Student: The target is an HPF/RaiA family ribosome-associated protein from Nocardioides: MEIQINADKHVAVDDQLRDRVREELDSVLAHVEHTVTRVEVHFRDDSPVRAVGPHIRCLLEARPSGREPVTVEAIAATATEALVGARHKLEARLQHVFDRVGATRLRATIRGR

The starting antibody Fv, with its heavy chain (HC) and light chain (LC) each numbered sequentially, is: VH: QVQLQESGAEVMKPGASVKISCKATGYISEYLRLEWMKQRPGGGLEYIGEIILENGNTYYNEKFKGKATFTADTSSNTAYMQLSSLTSEDSAVYYCARDQGFPYYWGQGTTLTVSS VL: DIELTQSPATLSVTPGDSVSLSCRASQSINNNLHWYQQKSHEPPRLLIKYASTLLSGIPSRFSGSGSGTDFTLSINSVETEDFGMYFCGQSYDRPYTFGGGTKLEIK

The predicted pose of the binder on its target:
């Protein structure tokens, strides 16, 4: 599984954020790692002129084998909160994709978490 | 699949204002972001700015502050750009694009001609 | 504003030639550099995102490399459909900016 992290000038990607990205995506990717080989993570500051309210965007793009990319995004006050929000959406979207293709009932652990 | 439909070509007189639209159809994510670029004949591309439809957050390139104003209709997934106090320097093709961290999906463009 | 300088301004080649187009940033933009193709009377078409990631549906003869300030778009064995304008664009800092373009034309 390859994880690529990109950010604009206004979001610092230090080792702590990199570790948190790996941690948050491992729980989702462990159940689909033979089907999803790459996830792209993009951080940006949506409102650099005004810092009122949530303004950090995290976009996740997963590429299931033989399917169109799945893209989700969330906005929050911090990069970590945006990442967590996007991860929840990615988990739900991947579950829907695999349910539609008749994925094995052994994947119930993704839903039951 | 995302598709962007821009409004048709415009011919305007100096001093007037014009409103150009960009409607997104197909797959629409939360916090849809639409952005605008200007291209003059034989010239490069200039980024005007962007709007997030759901919350109305905008960014304007300083060069276009006072020239361009963005609005949106979230129910129709449509962004609008108003250009004011038109001069011949505003004659260009205006592109909208859907953002995925950068201009990703582009509309067909709206040609604006400002002539006396 | 981050300036992108493309070179050469014009590149005249025969179909079958291999070519490289340069884009240089005025400061480091990491990998936040994207390549677009534009043909007459058409909108830009995204070819490569984040310096080196080729979009689905783009021929494999296109490739991108570089990071920081120096970026290259390569076309291995140019085909007649490849002639047109090529722009680089950066998304590292607002306002986003584009290079002046490289015209790829038939010799």
């Amino acid at each position: 599984m390859e994880i690529q992290i990109n950010a604009d000038k206004h979001v610092a990607v230090d080792d702590q954020l990199r570790d948190r990205v790996r941690e948050e995506l491992d729980s989702v990717l462990a159940h689909v790692e033979h089907t999803v080989t790459r996830v792209e993570v993009h951080f940006r500051d949506d409102s650099p002129v005004r810092a009122v309210g949530p303004h950090i965007r995290c976009l996740l793009e997963a590429r299931p084998s033989g399917r169109e990319p799945v893209t989700v995004e969330a906005i929050a006050a911090t990069a970590t909160e945006a990442l967590v929000g996007a991860r929840h959406k990615l988990e739900a979207r991947l579950q829907h994709v695999f349910d539609r293709v008749g994925a094995t009932r052994l994947r119930a652990t993704i839903r039951g978490r | 699949q995302v598709q962007l439909q821009e409004s048709g070509a415009e011919v305007m007189k100096p001093g007037a204002s014009v409103k150009i639209s960009c409607k997104a159809t197909g797959y629409i994510s939360e916090y849809l972001r639409l952005e605008w670029m200007k291209q003059r004949p034989g010239g490069g591309l200039e980024y005007i700015g962007e709007i997030i439809l759901e919350n109305g957050n905008t960014y304007y390139n300083e060069k276009f502050k006072g020239k361009a104003t963005f609005t949106a209709d979230t129910s129709s997934n449509t962004a609008y750009m108003q250009l004011s106090s038109l001069t011949s320097e505003d004659s260009a093709v205006y592109y909208c694009a859907r953002d995925q961290g950068f201009p990703y999906y582009w509309g067909q463009g709206t040609t604006l001609t400002v002539s006396s | 504003d981050i300036e992108l300088t493309q070179s050469p301004a014009t590149l005249s080649v025969t179909p079958g030639d291999s070519v490289s187009l340069s884009c240089r940033a005025s400061q480091s933009i990491n990998n936040n550099l994207h390549w677009y193709q534009q043909k007459s009377h058409e909108p830009p078409r995204l070819l490569i995102k984040y310096a080196s990631t080729l979009l689905s549906g783009i021929p494999s003869r296109f490739s991108g490399s570089g990071s920081g300030t120096d970026f290259t778009l390569s076309i291995n064995s140019v085909e007649t459909e490849d002639f047109g304008m090529y722009f680089c664009g950066q998304s590292y800092d607002r306002p986003y900016t584009f290079g002046g373009g490289t015209k790829l034309e038939i010799k």

Tutor: All structures and binding effects here are model predictions, so experiments might show something different.

Student: The first step is LC Y92L, in CDR-L3. What does the tyrosine touch, and how does leucine compare?

Tutor: The tyrosine rests against target loop residues D8 and K9, with a backbone hydrogen bond to K9. The mutant is less likely to bind, by the model. Leucine keeps only the packing on K9, and LC N32 loses its hydrogen bond to target A7. Despite new contacts on the HC, the loop probably sits better against a broad ring.

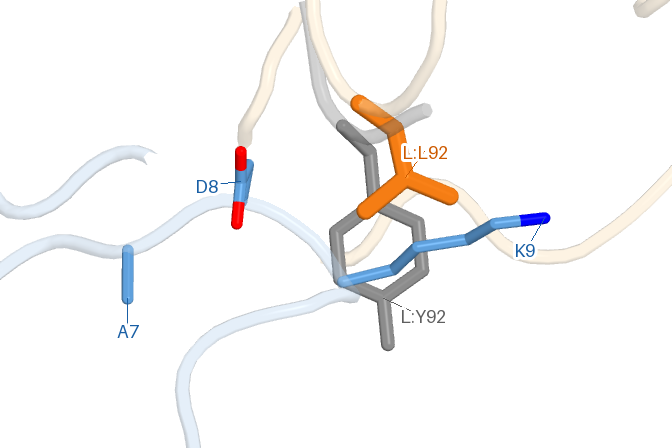
LC Y92L beside target A7, D8 and K9, with the old side chain gray, the new one orange and target residues blue. Only one of the repeated predictions is pictured each time, with dashes for its possible hydrogen bonds; only those that persist from model to model count as bonds in the text.

Student: What about HC D99N, in CDR-H3?

Tutor: The aspartate forms a salt bridge with target R44. The model rates binding as less likely with asparagine, which hydrogen-bonds to target R57 instead. A neutral amide is probably a poor substitute for an acid among these arginines.

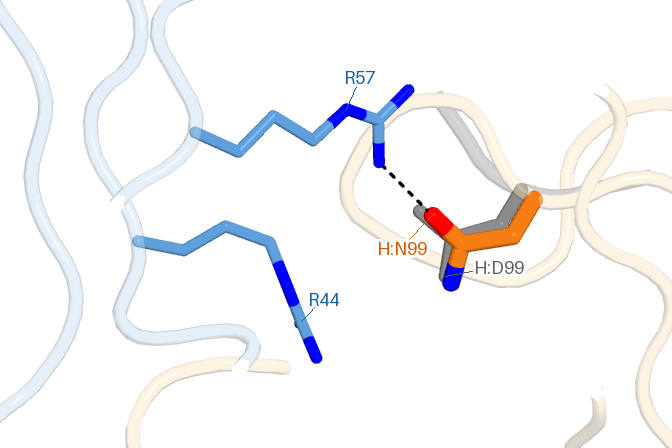
HC D99N with target R44 and R57.

Student: And HC S29I, in CDR-H1?

Tutor: The serine hydrogen-bonds to target E73. Predicted binding is about as likely either way, so the template, our best design so far, stays. Isoleucine makes no lasting contact, but HC R98 gains a salt bridge to target E73, which may compensate.

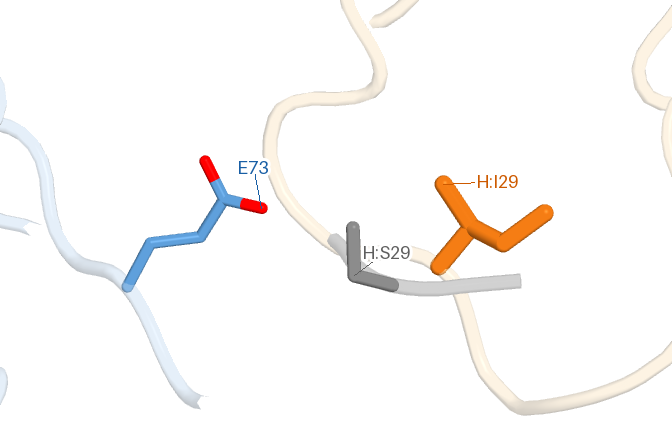
HC S29I with target E73.

Student: Next comes a pair, HC Y31W/LC Y50F.

Tutor: HC Y31, in CDR-H1, lies against target I75 and has a backbone hydrogen bond with target R57. LC Y50, in CDR-L2, lies against target N6 and H42. The model finds the pair about as likely to bind, and neither mutation is kept. Tryptophan retains the I75 contact and phenylalanine the H42 contact, while the others go. Aromatic packing may be enough here, though opposite effects could be cancelling.

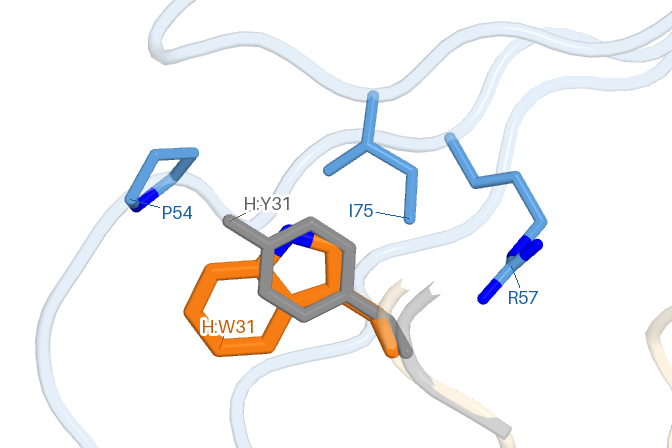
HC Y31W near target P54, R57 and I75, with the old binder laid onto the new pose.

Student: What happens with HC G101M, in CDR-H3?

Tutor: The glycine only grazes target R44. With methionine, the design is far more likely to bind, by the model, and becomes the template. The new side chain spreads across target strand residues H42, F43, R44, R57 and L59. It probably fills space that glycine leaves empty, since even arginines have hydrocarbon stems for a flexible, nonpolar partner to lie against.

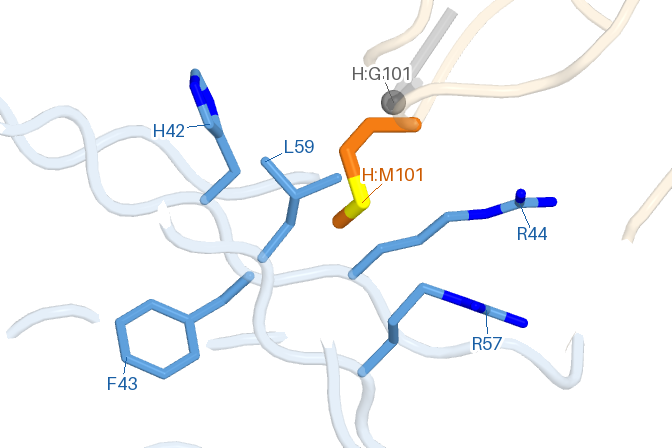
HC G101M with target H42, F43, R44, R57 and L59.

Student: How does LC Y92R do on that template?

Tutor: The tyrosine still packs against target D8 and K9, with its backbone bond to K9. Arginine makes binding less likely in the prediction. Yet it keeps those contacts and adds a hydrogen bond to the backbone of target A7, so the local contacts don't explain the drop. HC E50 does end up near the like-charged target D46, and a rigid ring may simply fit better than a flexible chain.

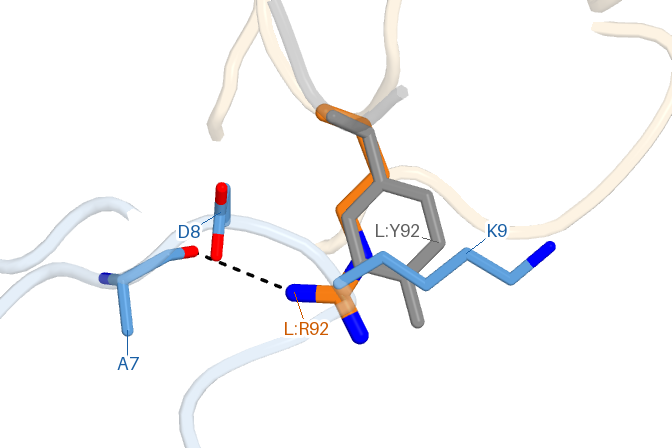
LC Y92R with target A7, D8 and K9.

Student: And LC K49R, in the framework?

Tutor: The lysine forms salt bridges with target E40 and E61, close to the positive target R63. By the model, the mutant is less likely to bind. Arginine has the same partners, but HC E50 loses its salt bridge to target R44. The bulkier tip may shift the pose slightly, so conserving charge is no guarantee.

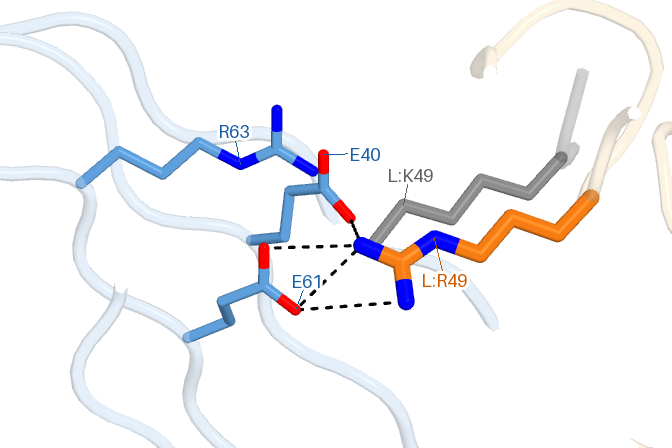
LC K49R with target E40, E61 and R63.

Student: What about LC Y92S/Y96R, both in CDR-L3?

Tutor: LC Y92 covers target D8 and K9, and LC Y96 hydrogen-bonds to target R44. This pair comes out less likely to bind in the model. Serine keeps the backbone bond to K9 but none of the packing, while arginine puts positive charge near target R44 and R57. LC T53 also loses a hydrogen bond to target R38. Either mutation could be responsible.

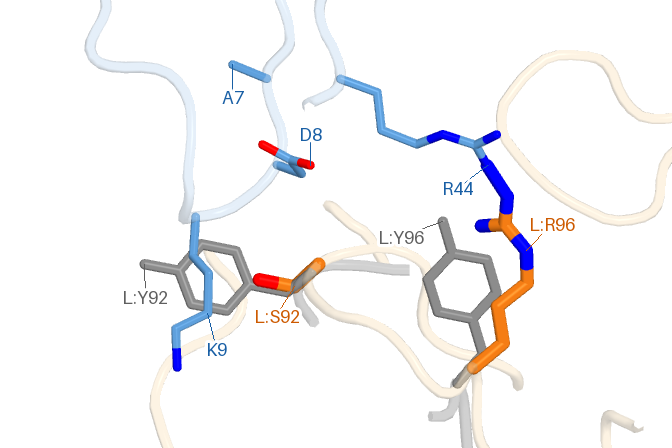
LC Y92S/Y96R with target A7, D8, K9 and R44.

Student: Then LC N32W/Y92L?

Tutor: LC N32, in CDR-L1, hydrogen-bonds to the backbone of target A7, beside the loop that LC Y92 holds. Binding is predicted to be far less likely. Tryptophan keeps the A7 bond and packs against target N6, A7 and D8, but leucine now touches only D8. LC D93 loses its bond to target H10, and HC E50 its bridge to target R44. The pair may unsettle the loop's fit, though their shares can't be separated.

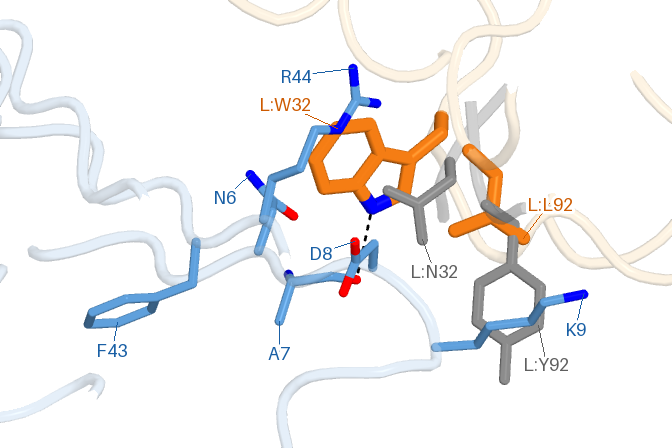
LC N32W/Y92L with target N6, A7, D8, K9, F43 and R44.

Student: What does LC D93H do, in CDR-L3?

Tutor: The aspartate lies against target K9, forms a salt bridge with it and hydrogen-bonds to target H10. The model considers the histidine version less likely to bind. It packs against both residues and keeps the H10 bond, but the salt bridge is gone, which suggests that the negative charge matters.

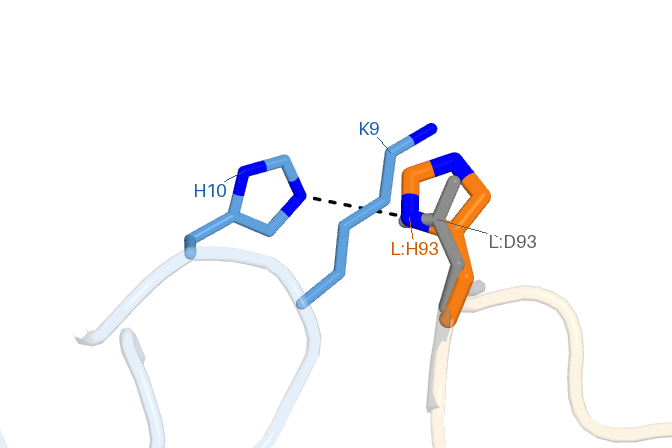
LC D93H with target K9 and H10.

Student: And HC R33I/E54R?

Tutor: HC R33, in CDR-H1, forms a salt bridge with target D46 and leans on target R44, but sits near the positive charges of both R44 and R57. HC E54, in CDR-H2, has no lasting contact. The pair is more likely to bind, by the model, and becomes the template. Isoleucine only brushes the target, the new arginine makes no stable contact, and HC Y59 now packs against target V49. Relief of repulsion may outweigh the lost salt bridges, including HC E30 to target K89 and HC E50 to target R44. Neither mutation is tested alone, so the credit belongs to the pair.

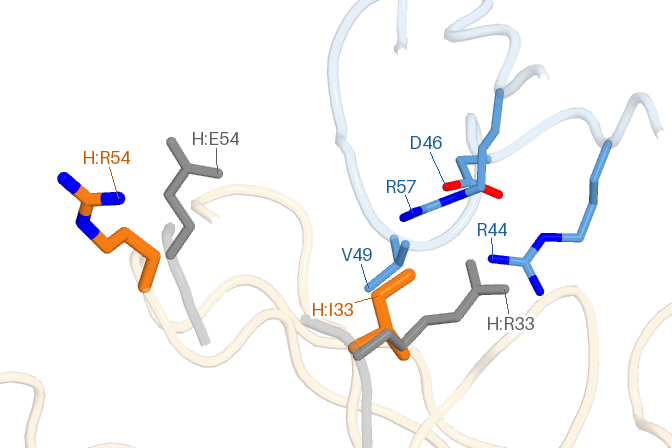
HC R33I/E54R with target R44, D46, V49 and R57.

Student: How about LC S56T, in CDR-L2?

Tutor: The serine just skims target E68. The predicted chance of binding is essentially unchanged, and the serine stays. Threonine lightly touches target R63, E68 and P69, probably too loosely to matter.

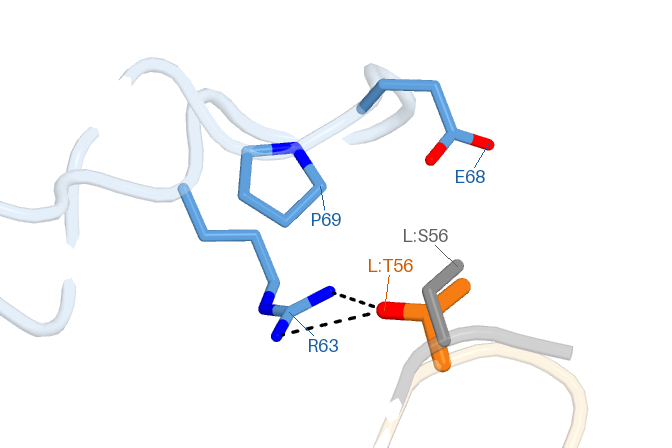
LC S56T with target R63, E68 and P69.

Student: What about LC N32W by itself?

Tutor: The asparagine still hydrogen-bonds to the backbone of target A7. Tryptophan leaves the design less likely to bind, by the model. It keeps that bond and packs against target N6, A7, D8 and F43, but HC M101 loses a backbone hydrogen bond with target R44, and LC R94 a salt bridge with target D46. As in the earlier pair, the large ring seems to gain local contact while disturbing the fit elsewhere.

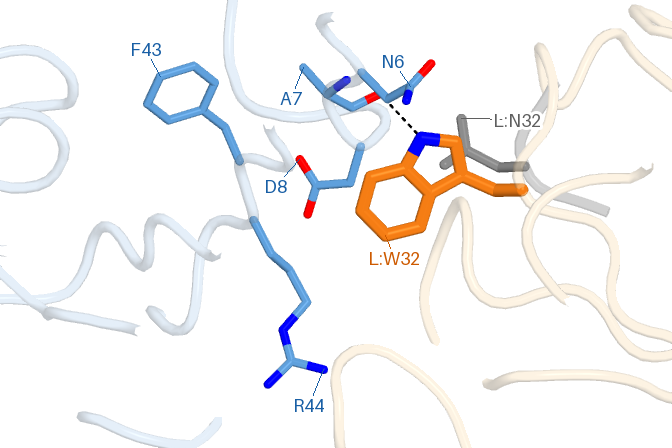
LC N32W with target N6, A7, D8, F43 and R44.

Student: Next is LC Y50E/S91D.

Tutor: LC Y50 packs against target N6 and H42, and in this template also hydrogen-bonds to H42. LC S91, in CDR-L3, grazes target D8. The model makes this design far less likely to bind. Glutamate keeps the tyrosine's contacts but sits near target E40, while aspartate still grazes D8. HC Q100 also comes away from target L59, and LC D93 loses its bond to target H10. Placing acids beside acids is a plausible cause, though neither mutation is isolated.

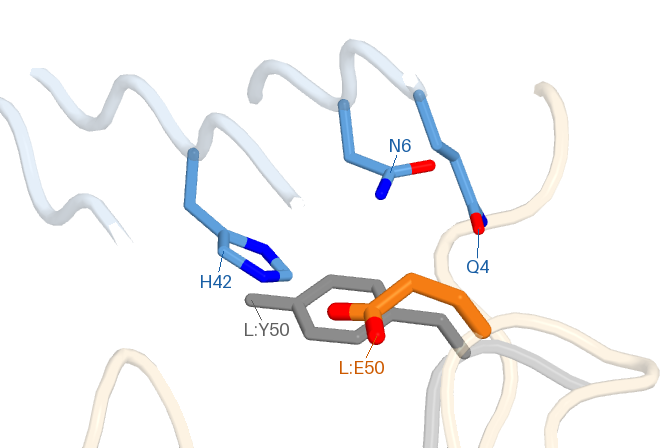
LC Y50E with target Q4, N6 and H42.

Student: And HC D99F/LC Y50M?

Tutor: HC D99 has its salt bridge to target R44, and LC Y50 its packing and hydrogen bond at target H42. Binding becomes less likely, according to the model. Phenylalanine only packs against R44, and methionine packs against target N6 and H42 without the hydrogen bond. HC E50 regains its bridge to R44, but it and HC I52 leave target V49. Losing the acid at HC 99 may hurt, as it seems to with asparagine, but the methionine could contribute too.

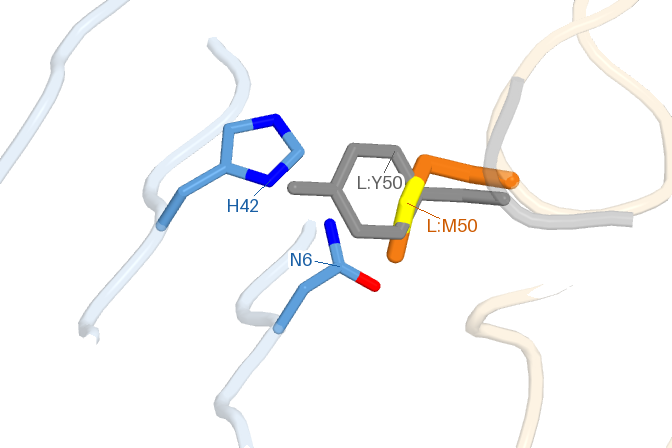
LC Y50M with target N6 and H42.

Student: Which design is best overall?

Tutor: The one carrying HC R33I/E54R/G101M, which the model finds far more likely to bind than the start, with a confidently predicted interface: VH: QVQLQESGAEVMKPGASVKISCKATGYISEYLILEWMKQRPGGGLEYIGEIILRNGNTYYNEKFKGKATFTADTSSNTAYMQLSSLTSEDSAVYYCARDQMFPYYWGQGTTLTVSS VL: DIELTQSPATLSVTPGDSVSLSCRASQSINNNLHWYQQKSHEPPRLLIKYASTLLSGIPSRFSGSGSGTDFTLSINSVETEDFGMYFCGQSYDRPYTFGGGTKLEIK

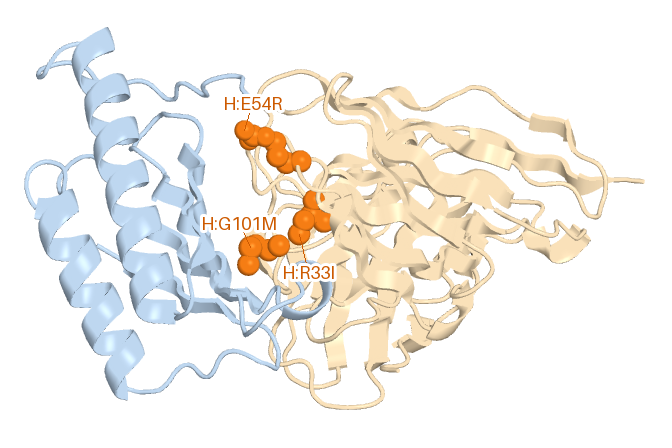
The final complex, with the target pale blue, the binder pale orange and side chains that differ from the start as orange spheres.

Student: So what does this target want from a binder?

Tutor: The predictions most clearly favor a long, nonpolar side chain at HC 101, where methionine covers the target's strands around H42, R44 and L59. They also favor matched charges: aspartate at HC 99 for target R44, aspartate at LC 93 for target K9, and lysine rather than arginine at LC 49 for target E40 and E61.

Along target N6 to K9, they prefer a compact asparagine at LC 32 and tyrosine at LC 92. Aromatic rings appear to suit HC 31, against target I75, and LC 50, against target H42, while HC I52 and Y59 pack around target V49. HC 29 and LC 56 tolerate the mutations tried.

Avoid tryptophan at LC 32 and, judging only from paired mutations, positive charge facing target R44 and R57 or added acids near target E40 and D8. Extra contacts are not favored when they disturb those already holding the interface together.